Redesigning a nanobody against a Zn-ribbon motif protein

The target is a Zn-ribbon motif protein: MAKPNKKGPSRTVDVFCAKCKAQLFKYRKGGKGALIKCFKERIVEDNTKIPCTCPECGQIFARDTLVRGAPAFKMVGGKVTFK

The starting nanobody, numbered sequentially rather than by an antibody scheme: EVQLVESGGGLVQPGGSLRLSCAASGRTSSIIMMAWYRQAPGKGRELVAGIDTNGRKLYADSVKGRFTISRDNAKNTLYLQMNSLRPEDTAVYYCVAWAESPDSESSGYVEITDYWGQGTLVTVSS

All structures and binding effects here are predicted by computer, not measured in a laboratory.

Is a design with I32Y and V110T predicted to bind more strongly than the starting nanobody, our first reference? The binder's Ile32, in CDR1, rests against target Ile60 and Arg63. Its Val110, in CDR3, touches target Arg63, Lys74, Met75 and Val76, with backbone hydrogen bonds to Met75 and Gly77. No, it is predicted to bind more weakly, and the reference stays. Its placement on the target is uncertain, so the contacts cannot show which substitution is responsible.

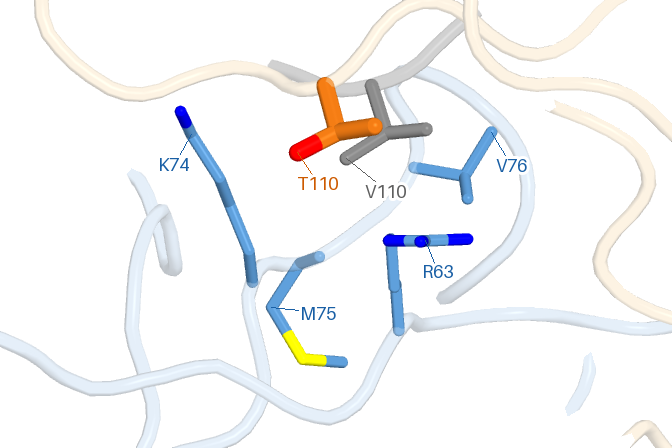
V110T beside target Arg63, Lys74, Met75 and Val76, with the old side chain gray, the new one orange and target residues blue. Throughout, dashed lines are the polar contacts of just the one model drawn; the text follows the consensus of the predictions, so the two can differ.

Is there any binding benefit from I32P with R56K? Binder Ile32 touches target Ile60 and Arg63, while Arg56, in CDR2, leans on target Pro51. None: the pair is a predicted liability and is dropped. No reliable binding arrangement emerges. Proline may distort CDR1, or lysine may cover Pro51 less well than arginine's flat end, but the two effects cannot be separated.

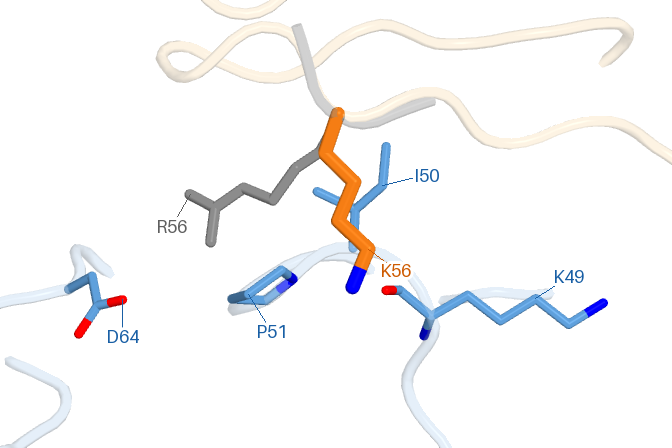
R56K overlaid on the reference pose, near target Lys49, Ile50, Pro51 and Asp64.

With V110A alone, would the binder hold the target more firmly? The valine sits among target Arg63, Lys74, Met75 and Val76. Yes, more firmly in the prediction, and this design becomes the reference. Ala110 still touches Arg63, Lys74 and Val76 and keeps the backbone bond to Met75. It gives up the packing against Met75 and the bond to Gly77, and binder Ile32 leaves target Ile60. Lost contacts hardly explain a gain, but a smaller side chain may let CDR3 lie more comfortably along the target's strand.

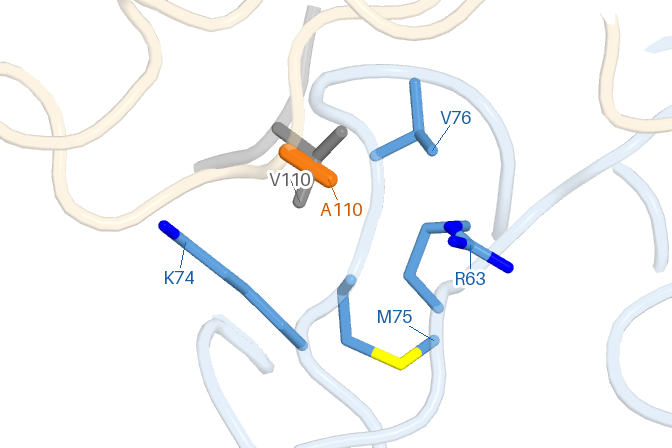
V110A among target Arg63, Lys74, Met75 and Val76.

Good or bad for binding: I32Y with E100Q? Both binder residues touch target Arg63, and Glu100, in CDR3, forms a salt bridge with it. Neither: predicted binding is about the same, so the reference stands. Tyr32 only grazes target Ile60, and neutral Gln100 only grazes Arg63. Binder Tyr109 and Ile112 also lose contacts, while binder Met33 reaches target Ile50 and binder Tyr37 gains a hydrogen bond to the backbone of target Gly58. Gains and losses may cancel.

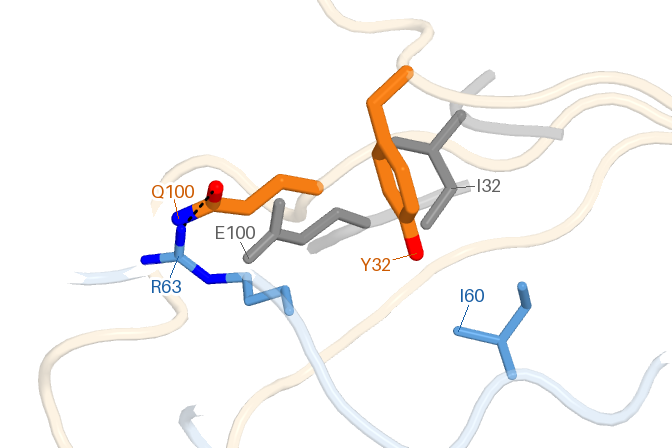
I32Y and E100Q with target Ile60 and Arg63.

Is binding worse or better with A110I? Binder Ala110 lies against target Arg63, Lys74 and Val76, its backbone bonded to Met75. Far worse, by prediction, so alanine stays. The design finds no dependable position on the target. Since alanine also outdoes valine, a reasonable inference is that this site has little room for a bulky, branched side chain.

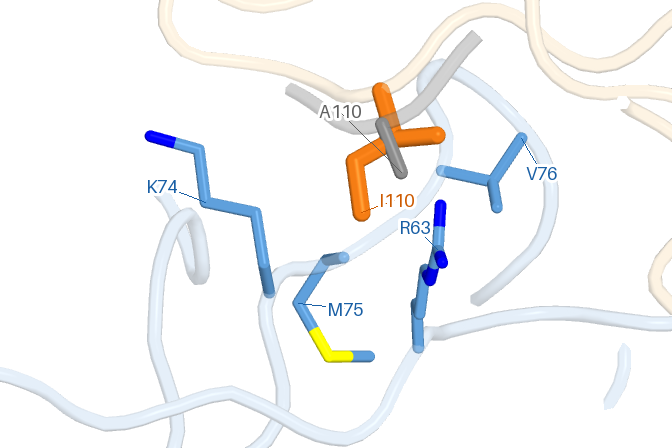
A110I beside target Arg63, Lys74, Met75 and Val76.

Is the design with S104Q and A110D predicted to bind more strongly? In CDR3, Ser104 just brushes target Lys74, and Ala110 touches the same lysine along with Arg63 and Val76. No, it is predicted to bind far more weakly and is set aside. Its contacts cannot be assigned with confidence. Aspartate might seem suited to these positive neighbors, but confining a charge away from water can cost more than the attraction repays. S104Q may also contribute.

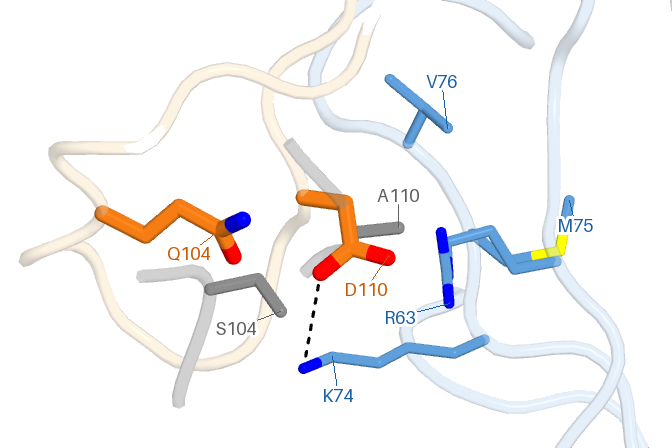
A110D and S104Q with target Arg63, Lys74, Met75 and Val76.

Does D52I bring any binding benefit? Asp52, in the binder's CDR2, rests on target Ile50. None: it is a large predicted liability, and aspartate is kept. Matching a hydrophobic target residue with another sounds sensible, yet no trustworthy complex results. Perhaps the short, polar aspartate supports the shape of CDR2 in a way that a branched side chain cannot.

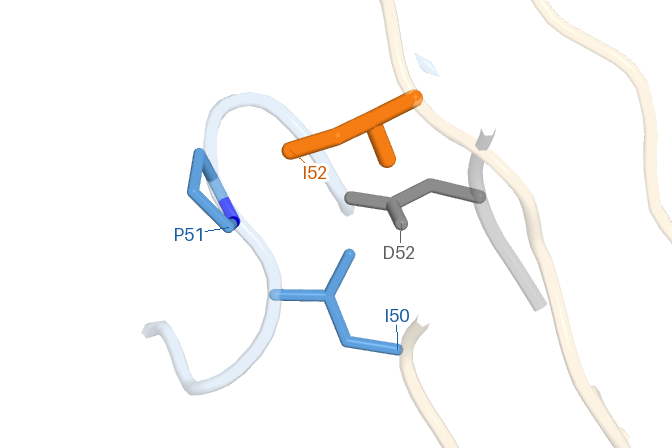
D52I near target Ile50 and Pro51.

Would the binder grip more firmly with D52T and W98Y? Its Asp52 meets target Ile50, and Trp98, in CDR3, lies against target Ile60. No, the modelled grip is less firm, and neither substitution is retained. Tyr98 still covers Ile60, but Thr52 scarcely reaches Ile50, and binder Ile32 and Ile112 lose touch with target Arg63. Threonine, like isoleucine, branches close to the backbone, which fits the idea that position 52 dislikes that shape, though W98Y could share the blame.

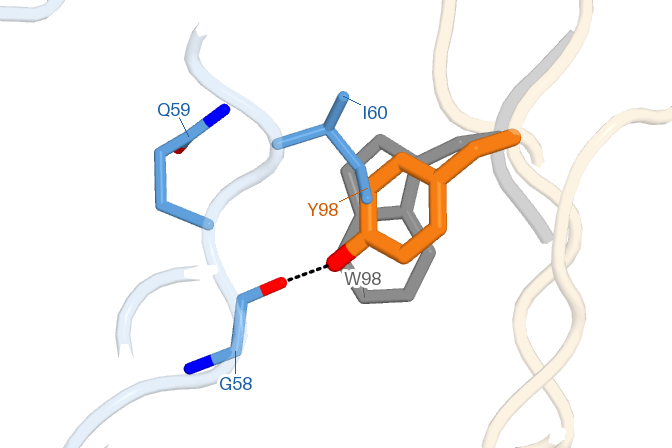
W98Y beside target Gly58, Gln59 and Ile60.

Are K57T and E100D together good or bad for binding? Lys57, in CDR2, makes glancing contact with target Ile50, and binder Glu100 pairs with target Arg63. Good, according to the prediction, and both enter the reference. Thr57 remains at the fringe of Ile50, while Asp100 keeps both the packing and the salt bridge with Arg63. Binder Ile32 and Ile112 no longer touch that arginine. A shorter acid may hold the bridge with less flexibility to lose, but the contacts offer no clear explanation and neither substitution is tested alone.

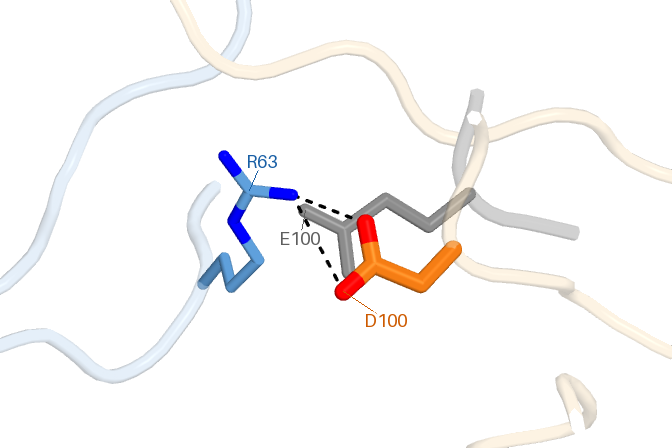
E100D next to target Arg63.

Is binding worse or better with W98V and A110E? Binder Trp98 covers target Ile60, and Ala110 now touches target Arg63 and Lys74 while bonding to the Met75 backbone. Predicted binding is far worse, leaving the reference unchanged. The complex is too uncertain to read. Glutamate may crowd position 110 despite its complementary charge, and valine may be too short to cover Ile60.

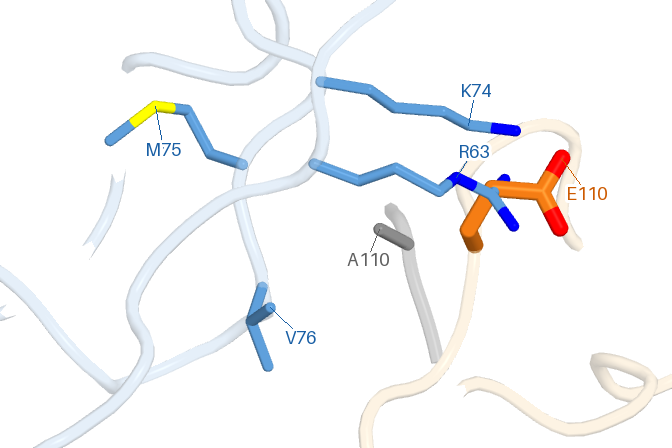
A110E overlaid on the reference pose, with target Arg63, Lys74, Met75 and Val76.

Is the design with R56Y and A110K expected to bind more strongly? Binder Arg56 touches target Pro51, and Ala110 sits by target Arg63 and Lys74. No, it is expected to bind far more weakly and is discarded. It has no well-defined placement. Lysine would bring both bulk and positive charge to an already positive site, a plausible cause, although the effect of Tyr56 is unknown.

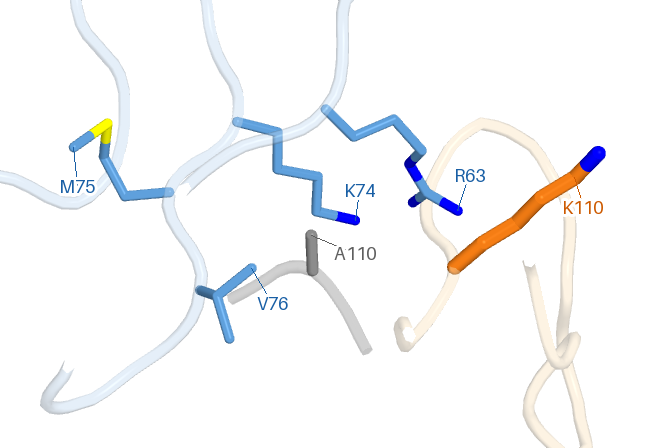
A110K overlaid on the reference pose, beside target Arg63, Lys74, Met75 and Val76.

Any binding benefit from N54S with E111D? Neither Asn54, in CDR2, nor Glu111, in CDR3, makes lasting contact with the target. No benefit and no harm is predicted, so the reference is kept. The new residues also stay clear of the target, although binder Ile112 regains contact with target Arg63. Conservative substitutions away from the contact surface probably leave little to change.

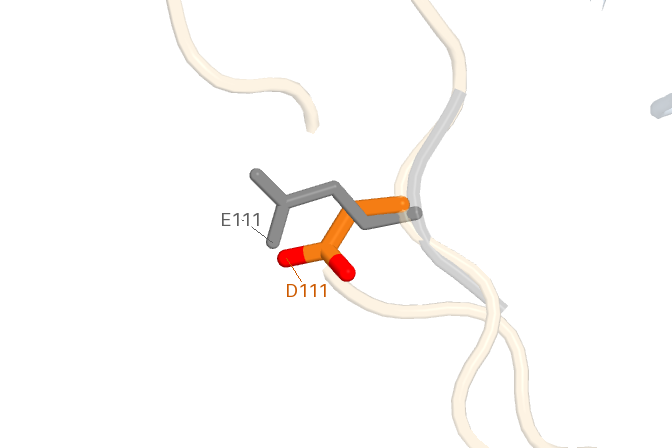
E111D, with no target residue close enough to draw.

Given M33Y and A110P, would the binder hold on more firmly? Met33, in CDR1, touches target Ile50, Thr53 and Ile60, while binder Ala110 meets target Arg63 and Lys74 and bonds to Met75. No, far less firmly in the prediction, and the pair is dropped. No convincing bound arrangement appears. Proline lacks the backbone NH used in strand pairing, so it could disrupt the bond to Met75. A rigid tyrosine ring might also fit poorly where flexible methionine lay.

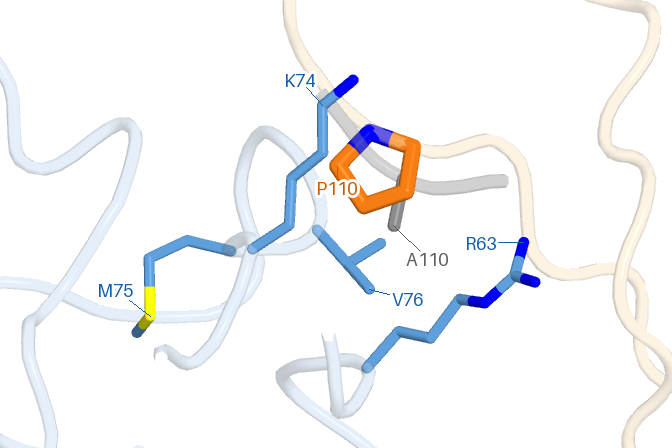
A110P among target Arg63, Lys74, Met75 and Val76.

Good or bad for binding: A110L? The binder's alanine touches target Arg63 and Lys74 and shares a backbone bond with Met75. Very bad, by prediction, so Ala110 remains. Yet Leu110 keeps those contacts, adds packing against target Met75 and Val76, and bonds to the Gly77 backbone. Binder Ile32 and Gly108 gain contacts too, while Asp100 loses its packing against target Arg63. The contacts do not explain so large a loss. Accommodating leucine may strain the loop, and more contact need not mean a better fit.

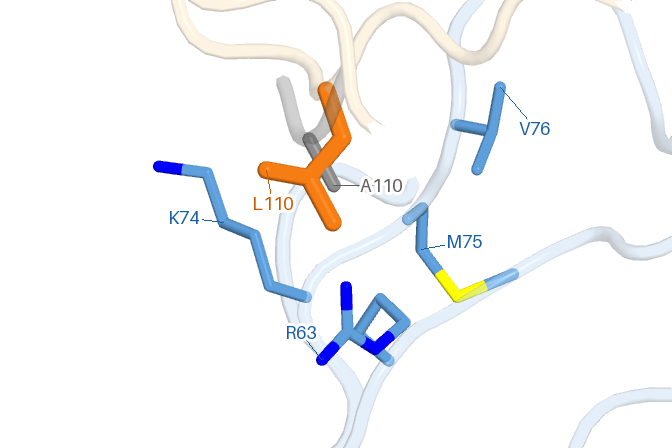
A110L with target Arg63, Lys74, Met75 and Val76.

Is the design with W98Q and D103Y predicted to bind more strongly? In CDR3, Trp98 rests on target Ile60, and Asp103 forms salt bridges with target Arg63 and Lys74. Yes, stronger binding is predicted, and this becomes the reference. Gln98 still touches Ile60 and adds hydrogen bonds to target Gln59 and the backbone of Gly58 and Ile60. Tyr103 has no persistent contact. Binder Ile32 returns to target Ile60 and Arg63, while Asp100 loses its packing against that arginine. Glutamine's amide can both donate and accept hydrogen bonds, which may suit this loop well enough to outweigh the lost salt bridges, but the credit belongs to the pair.

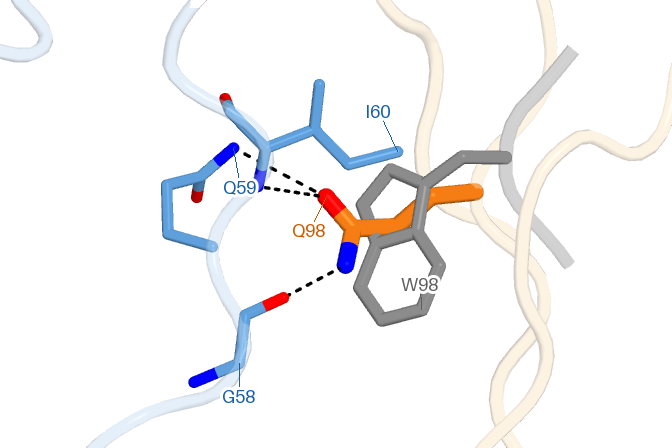
W98Q beside target Gly58, Gln59 and Ile60.

Is binding worse or better with M33L and E105S? In the reference, binder Met33 touches target Gly58, and Glu105, in CDR3, no longer holds any steady contact with the target. Better, as computed, and both substitutions are carried forward. Leu33 lies against target Ile50 and Ile60, while Ser105 stays off the interface. Leucine plausibly makes a good hydrophobic partner for these isoleucines, though an indirect effect of serine on CDR3 cannot be excluded.

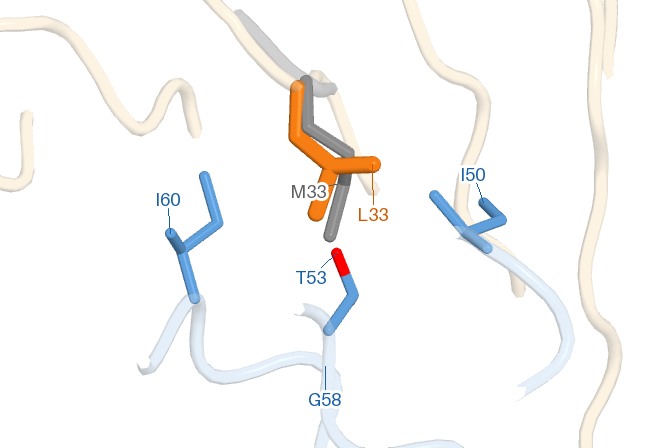
M33L with target Ile50, Thr53, Gly58 and Ile60.

The best design overall carries M33L, K57T, W98Q, E100D, D103Y, E105S and V110A, and is predicted to bind far better than the start, with a confidently modelled interface.

Its sequence: EVQLVESGGGLVQPGGSLRLSCAASGRTSSIILMAWYRQAPGKGRELVAGIDTNGRTLYADSVKGRFTISRDNAKNTLYLQMNSLRPEDTAVYYCVAQADSPYSSSSGYAEITDYWGQGTLVTVSS

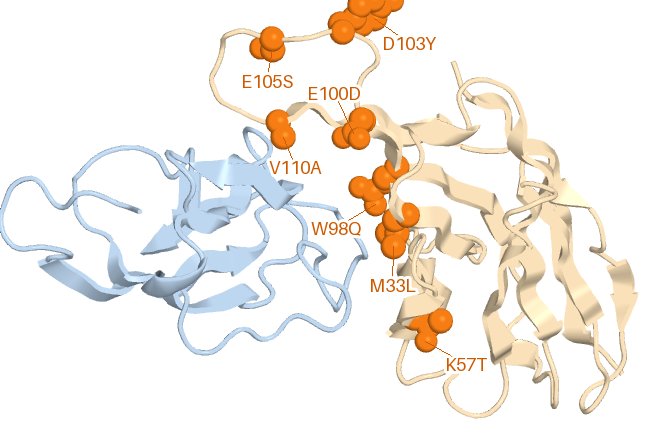
The whole final complex, with the target pale blue, the binder pale orange and the side chains that differ from the start as orange spheres.

What does this target want from a binder? Most clearly, the predictions favor a small residue at binder position 110, where alanine fits beside target Arg63, Lys74 and Val76 and pairs its backbone with Met75. They also favor hydrophobic cover for target Ile50 and Ile60, supplied by binder Ile32, Leu33, Leu58 and Ile112. Glutamine at 98 offers hydrogen bonds to the target loop from Gly58 to Ile60, and aspartate at 100 offers a salt bridge to Arg63, although these choices, like Leu33, succeeded only alongside another substitution. Binder Tyr37 and Leu47 at target Cys57, and binder Tyr109 against target Ile36, Met75 and Gly77, also carry the interface but were never varied.

The predictions argue against bulky side chains at 110 and, less directly, against charge or proline there. They favor keeping Asp52 over isoleucine, and probably over threonine. Designs that replace Arg56, or put proline at 32, tyrosine at 33, or valine or tyrosine at 98, also fare worse, but each has a second substitution that could be responsible.